User: Here are a target, an HTH hxlR-type domain-containing protein, and a 92-residue minibinder. How does the binder sit?

Target: MQSTDKWSCGITKTMDIFSGKWRLNLFWIIAQNEGIGFNQLKHQVPEITNIMLVRSLNTLLADGLISKKLTGSKAPFHSAYRLTNKSKELLPLLLKINDWGNHALLKP

Starting binder: SPEFREEFYQDAFSEEMVSALVNSPDPSEVLRNFRQALEEVKEEASSEESREFLERLLQRLEEMEERVEEADDYSDDFLQQLLDEAYEIFPD

In silico complex, binder last:
Amino acid sequence: MQSTDKWSCGITKTMDIFSGKWRLNLFWIIAQNEGIGFNQLKHQVPEITNIMLVRSLNTLLADGLISKKLTGSKAPFHSAYRLTNKSKELLPLLLKINDWGNHALLKP
Amino acid sequence: SPEFREEFYQDAFSEEMVSALVNSPDPSEVLRNFRQALEEVKEEASSEESREFLERLLQRLEEMEERVEEADDYSDDFLQQLLDEAYEIFPD
Repeated sequence: MQSTDKWSCGITKTMDIFSGKWRLNLFWIIAQNEGIGFNQLKHQVPEITNIMLVRSLNTLLADGLISKKLTGSKAPFHSAYRLTNKSKELLPLLLKINDWGNHALLKP
Repeated sequence: SPEFREEFYQDAFSEEMVSALVNSPDPSEVLRNFRQALEEVKEEASSEESREFLERLLQRLEEMEERVEEADDYSDDFLQQLLDEAYEIFPD
């Protein structure tokens, strides 16, 4: 049944988080490699441009799904990315969706 | 020529510069700030080869600033082309 508030915000926002070409894959890579840097991410996602990588990371940061730690003694600083506690709650749900997709959608 | 200086210059075109270009409404200010930082690096450079490389990089950044000042639109394609040209300083 249609909800005036919760339905449109929660489900829509969750789907919007990963509607881009790169964000789900980047999220997954960060989950597997906590502390990964920007250049390491670029190497693991072939064909992403620097601009699209920054925009995708900015969206994940703004939604509170990843965090960024700056390291180094002076500029330019090195970034290290990791999942937030919010994302650790989301990850099991994504794994269940993945399992469903693997057997329900990818099987002939 | 100093082969390990490339690592330093890659850091100069690292996530910080890309992020600043993406997030700023004024890309010429970003380039100007980056050029100022590289001028300081040049003043501290210990070899003539490093100074000559940094002068070429600074010249490239000045040319990029001129293109930004003439541009009407800062699309993702424009910004990526700008970065690709800057990265060509390591063509070999």

Expert: It docks through helices 1 and 4. In helix 1, E15 lies against target F38, pairs with K68 and hydrogen-bonds to S79 and Y81, while E16 meets the target loop at P76 and F77. Binder V18 and V22, with D76, Q80 and L83 from helix 4, surround I51 on a target helix. All structures and outcomes here are computed from predictions of the interface, not measured.

User: What does the binder make of E to S at position 16 with D to N at position 76?

Expert: This candidate scores below the start, with no reliable placement. E16 bonded to the backbone of target F77 and D76 paired with target R55, so shortening one acid and neutralizing the other may loosen both anchors.

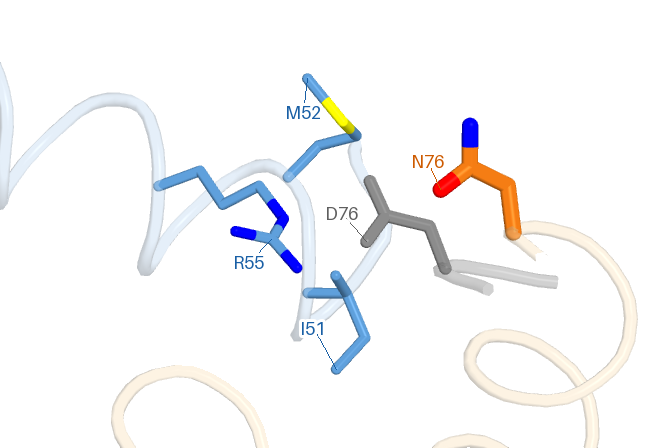
D to N at position 76, overlaid on the earlier pose, with the old side chain gray, the new orange and target I51, M52 and R55 blue. Throughout, dashed lines are the polar contacts of just the one model drawn; the text goes by what most predictions agree on, which may be fewer bonds.

User: And V to E at position 18 with Q to H at position 80?

Expert: The modelled interaction gets weaker, and the pose is uncertain. Both original residues touched target I51, a greasy neighbour that probably suits a charge poorly.

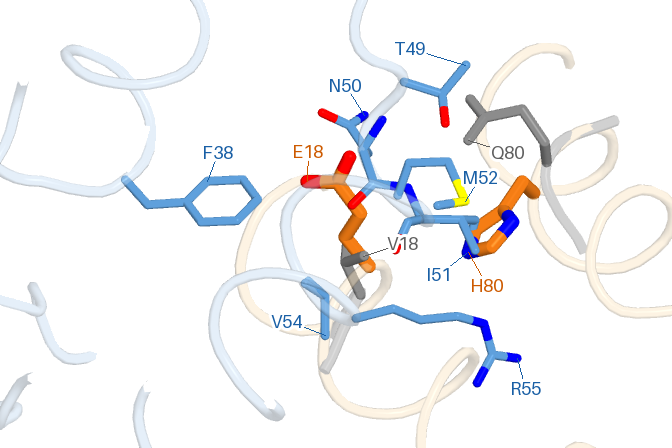
V to E at position 18 and Q to H at position 80, overlaid on the earlier pose near target I51.

User: V to M at position 22 and L to Y at position 83?

Expert: That scores below the parent sequence, the best design so far. No dependable pose emerges, but larger side chains may crowd target I51, which both originals covered.

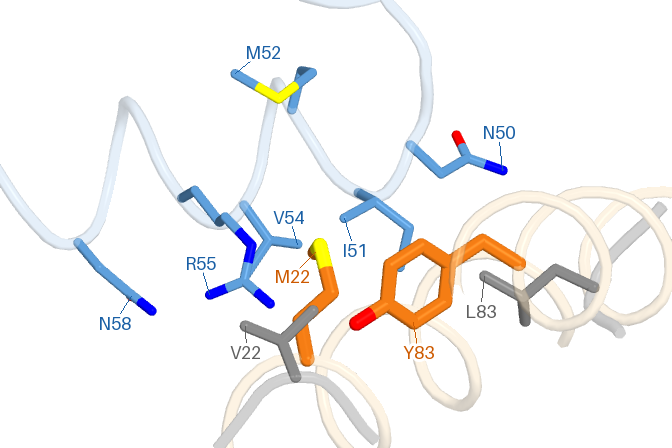
V to M at position 22 and L to Y at position 83, overlaid on the earlier pose near target I51.

User: What about S to I at position 19 with Y to D at position 87?

Expert: The modelled interaction gets stronger, and both replacements carry forward. S19 only grazed target V54, whereas I19 rests on target F38, as binder V18 now does. Position 87 loses its hydrogen bond to target N50, and E15 its bond to target Y81. Covering the aromatic ring plausibly outweighs those losses.

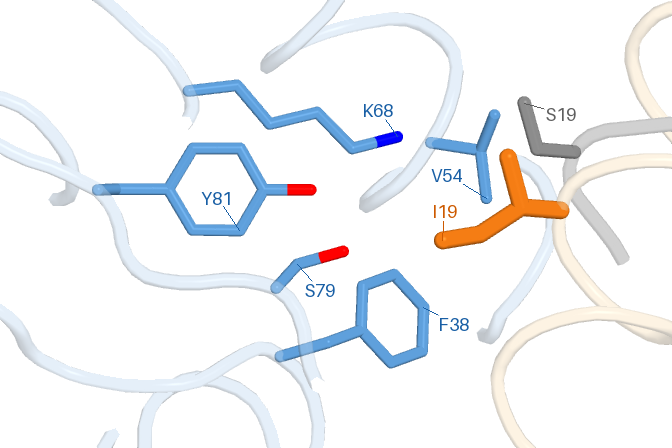
S to I at position 19, near target F38 and V54.

User: E to R at position 15 and Q to M at position 80?

Expert: This falls far below the new parent sequence and has no trustworthy pose. Q80 made only glancing contact, but E15 hydrogen-bonded to target H78 and S79, making charge reversal the likelier cause.

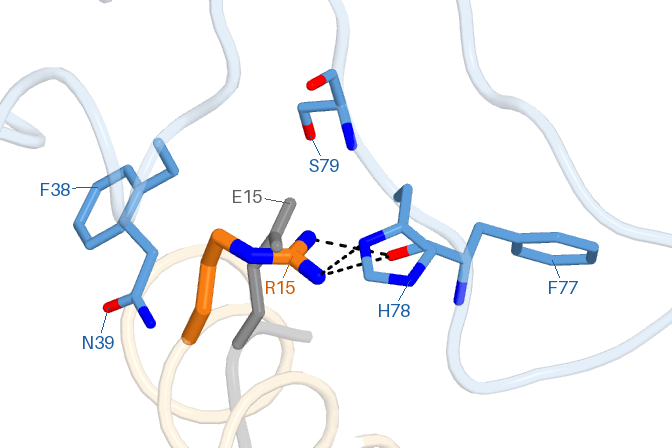
E to R at position 15, near target H78 and S79.

User: I to A at position 19 with V to W at position 22?

Expert: The modelled interaction gets much weaker, with docking unresolved. Alanine may uncover target F38, and tryptophan may not fit where V22 met target I51 and V54.

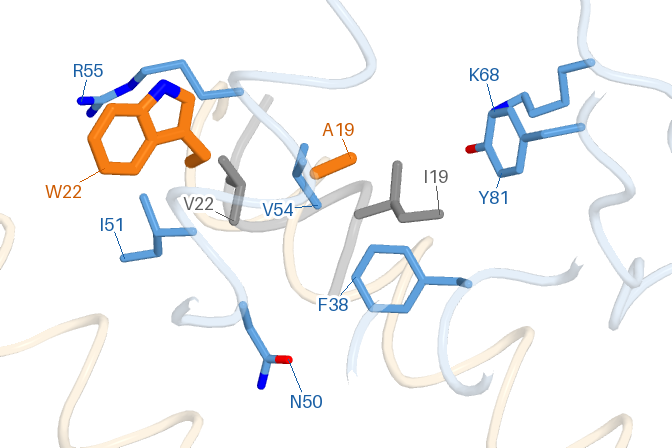
I to A at position 19 and V to W at position 22, near target F38 and V54.

User: How about F to D at position 8 and D to E at position 11?

Expert: It scores about level, so the parent sequence stays. F8's packing against target H78 and D11's hydrogen bonds to target N39 and H78 fade to light touches, suggesting they are dispensable.

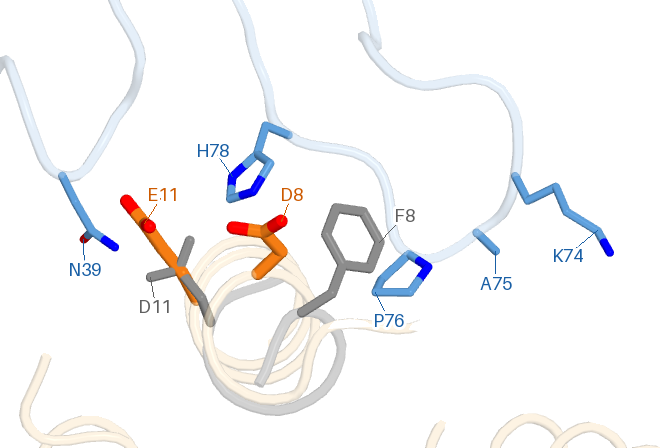
F to D at position 8 and D to E at position 11, near target N39 and H78.

User: F to M at position 8 with N to Q at position 23?

Expert: This candidate scores below the parent sequence and cannot be placed reliably. F8 leaned on target H78, and N23 made a hydrogen bond to target N58 that a longer amide might miss.

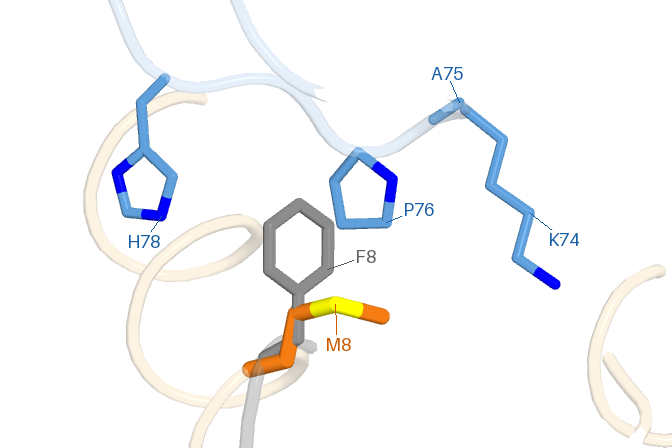
F to M at position 8, overlaid on the earlier pose near target P76 and H78.

User: V to I at position 18 and L to V at position 83?

Expert: The modelled interaction strengthens, and both are kept. I18 retains valine's contacts with target F38 and N50, while position 83 shifts from target I51 to N50. Enlarging one hydrophobic side chain and trimming the other may improve the fit.

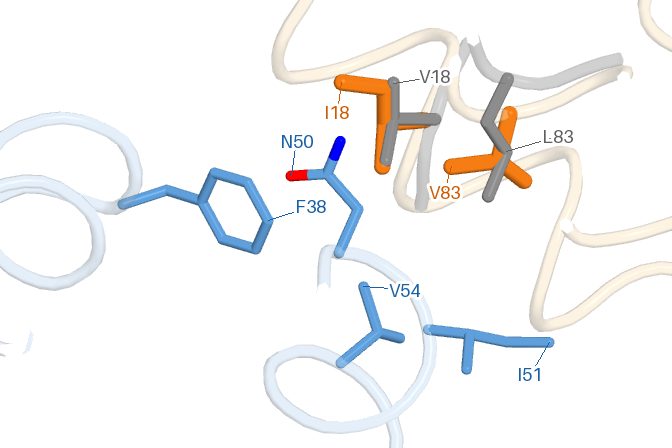
V to I at position 18 and L to V at position 83, near target F38, N50 and I51.

User: What of A to L at position 12 with D to H at position 76?

Expert: It scores below the parent sequence. L12 touches target P76 and H78 as alanine did. Binder H76 trades the salt bridge with target R55 for contact with I51, probably a poor exchange.

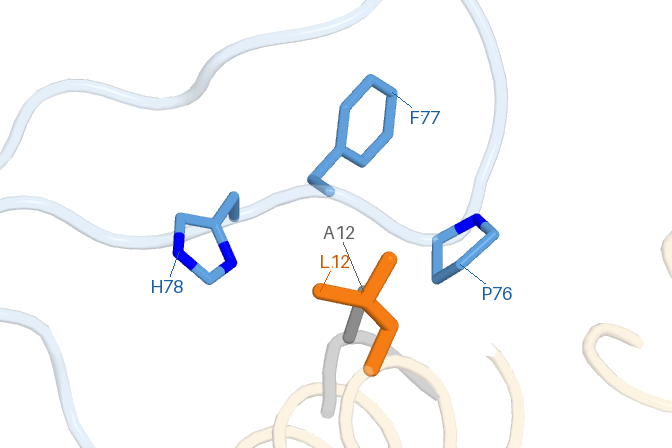
A to L at position 12, near target P76 and H78.

User: F to S at position 8 and Q to E at position 59?

Expert: This scores far above the parent sequence and takes its place. F8 had been resting on target P76; S8 instead forms a backbone hydrogen bond with target H78, and binder E3 gains a salt bridge to target K74. Position 59, in helix 3, has no lasting target contact either way. A smaller residue 8 may let the helix settle closer, though neither replacement is tested alone.

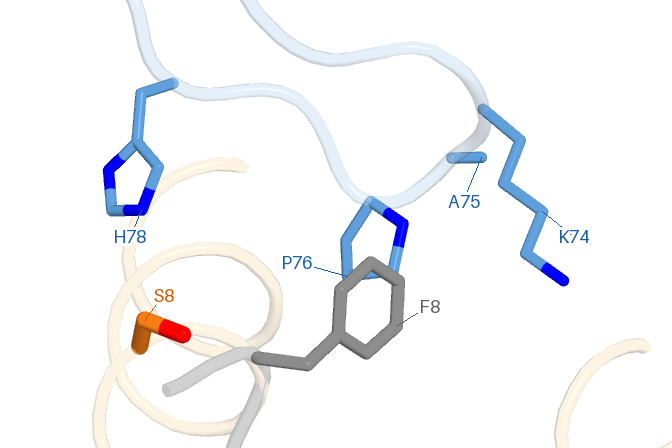
F to S at position 8, near target K74, P76 and H78.

User: A to P at position 12 with E to F at position 16?

Expert: The modelled interaction weakens sharply. P12 loses target H78, F16 loses the bond to target F77's backbone, and the new links from binder E3 and S8 vanish. Proline may also distort helix 1.

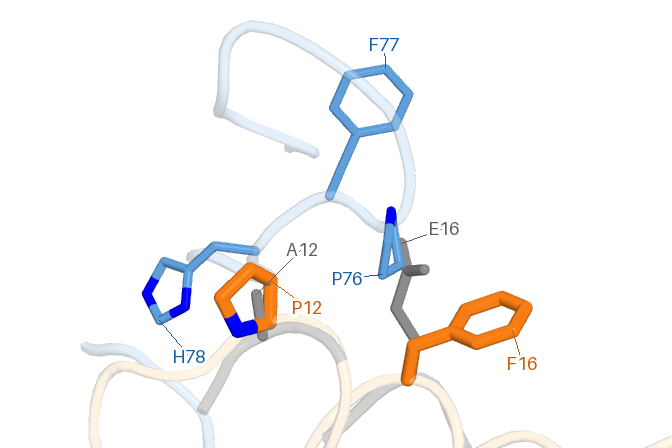
A to P at position 12 and E to F at position 16, near target P76 and F77.

User: A to H at position 12 and D to S at position 84?

Expert: That lands far below the parent sequence. H12 keeps target H78 but loses P76, and binder S8 and E15 lose bonds to target H78 and S79, respectively. Position 84 gives up only a faint touch on target N50, so bulk at 12 seems the likelier problem.

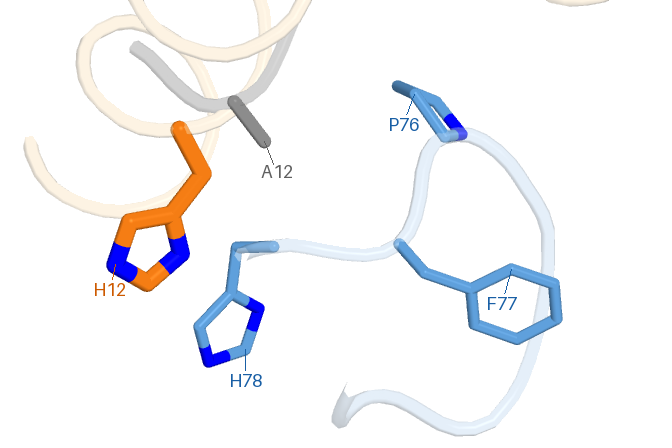
A to H at position 12, near target P76 and H78.

User: And E to I at position 15 with V to A at position 22?

Expert: The modelled interaction is much weaker. I15 still meets target F38, but its side chain cannot hydrogen-bond to H78 or S79. The shorter A22 keeps target V54 and loses I51.

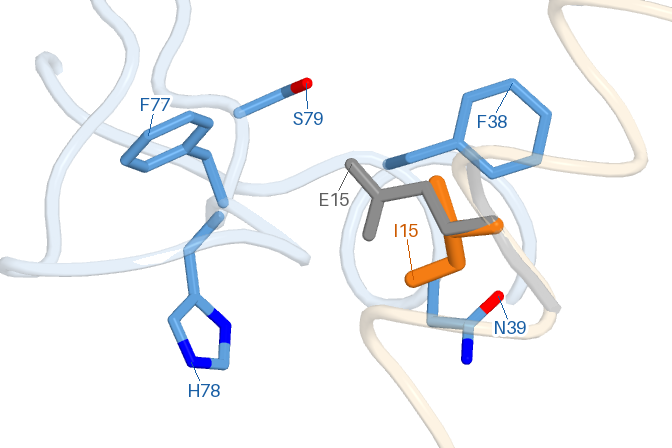
E to I at position 15, near target F38, H78 and S79.

User: A to M at position 12 and V to A at position 83?

Expert: This candidate scores far below the parent sequence. M12 keeps target P76 and H78, while A83 swaps packing against target N50 for a backbone hydrogen bond. Binder E3, S8 and L79 lose contacts, suggesting a shifted fit.

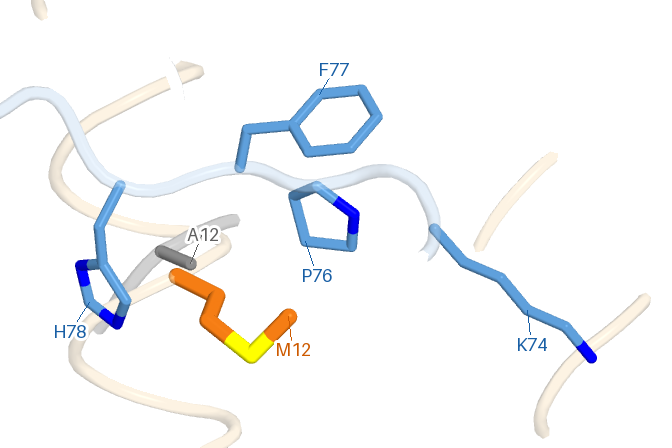
A to M at position 12, near target K74, P76 and H78.

User: E to W at position 15 with E to L at position 16?

Expert: A much weaker modelled interaction results, without a credible pose. Neither hydrophobic side chain can accept the hydrogen bonds the glutamates made along target F77 to S79.

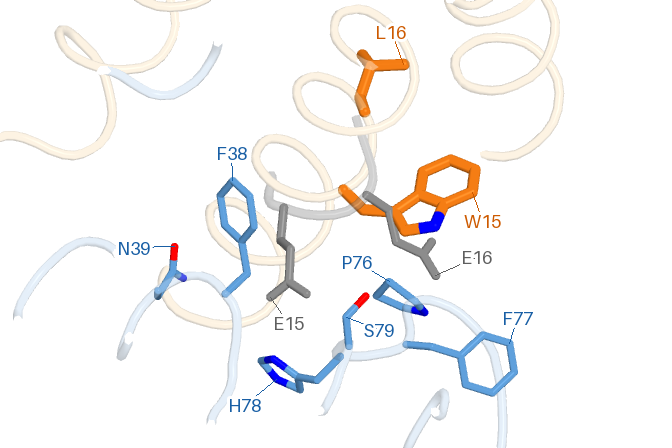
E to W at position 15 and E to L at position 16, overlaid on the earlier pose near target F77 to S79.

User: Y to M at position 9 and E to I at position 16?

Expert: It scores far below the parent sequence. Both positions still touch target P76, but I16 loses the packing and backbone bond at target F77, and binder E3 and E15 lose bonds to target K74 and H78.

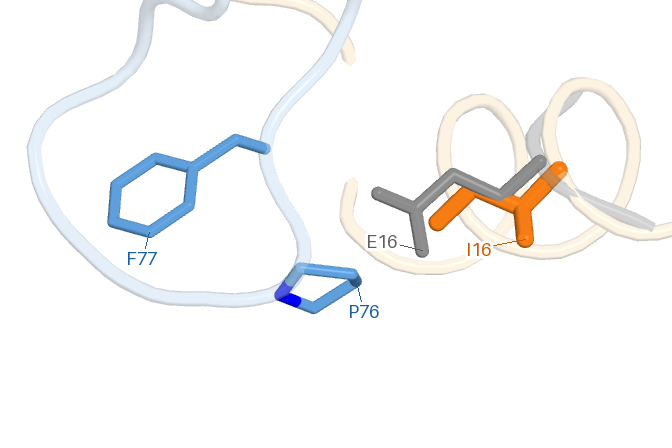
E to I at position 16, near target P76 and F77.

User: What about E to Q at position 15 with D to N at position 87?

Expert: The modelled interaction gets far weaker. Q15 loses the hydrogen bonds to target H78 and S79. In the parent sequence, D87 pairs with target K42 and bonds to N50, whereas N87 merely brushes N50. Similar shape without the charge apparently falls short.

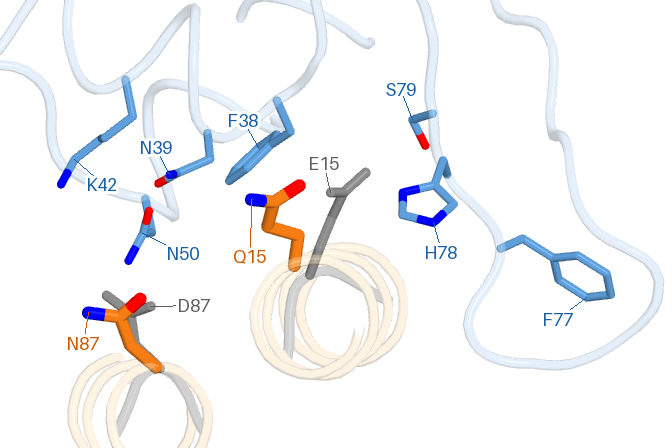
E to Q at position 15 and D to N at position 87, near target K42, N50 and H78.

User: E to V at position 15 and L to K at position 79?

Expert: The modelled interaction is essentially unchanged, and the parent sequence stays. V15 keeps only target F38, while K79 retains target I51 but sits near the like-charged R55. The contacts do not explain this tolerance.

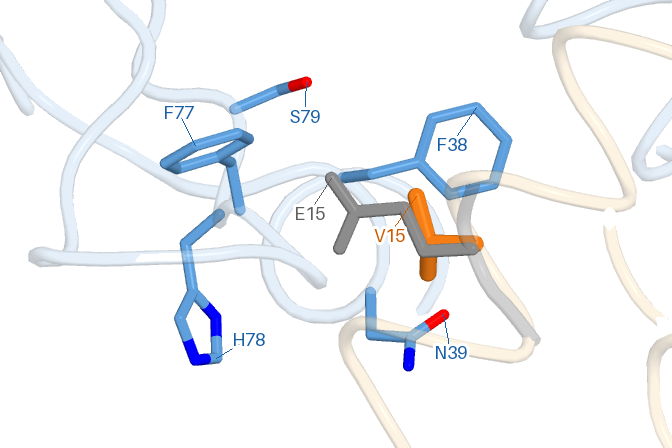
E to V at position 15, near target F38, H78 and S79.

User: Which design comes out best?

Expert: The one carrying S8, I18, I19, E59, V83 and D87, which scores far above the start and has a confidently predicted interface.

Final binder: SPEFREESYQDAFSEEMIIALVNSPDPSEVLRNFRQALEEVKEEASSEESREFLERLLERLEEMEERVEEADDYSDDFLQQLVDEADEIFPD

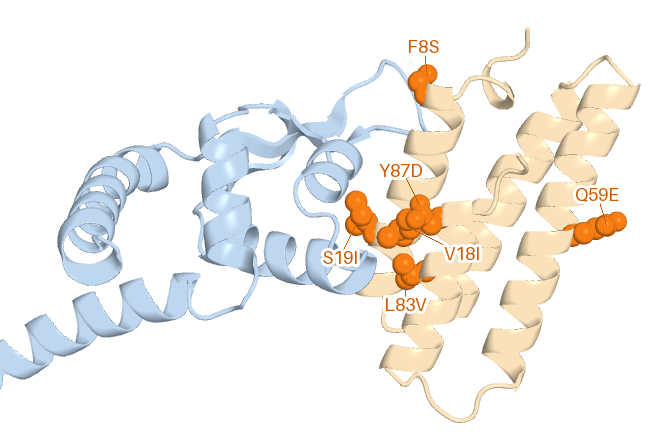
The final complex, with the target pale blue, the binder pale orange and changed side chains as orange spheres.

User: So what does this target want from a binder?

Expert: The predictions favor medium-sized aliphatic residues at binder positions 18, 19, 22 and 83, covering target F38, N50, I51 and V54. Around them, binder acids E3, D76 and D87 pair with target K74, R55 and K42, and binder N23 bonds to target N58. Along target P76 to S79, they favor small residues at binder positions 8 and 12 and glutamates at 15 and 16, although valine at 15 is tolerated alongside K79. They disfavor bulk or proline at 12, large residues at 22, charge at 18, arginine at 15 and hydrophobic residues at 16. Since replacements come in pairs, each single-position preference remains an inference.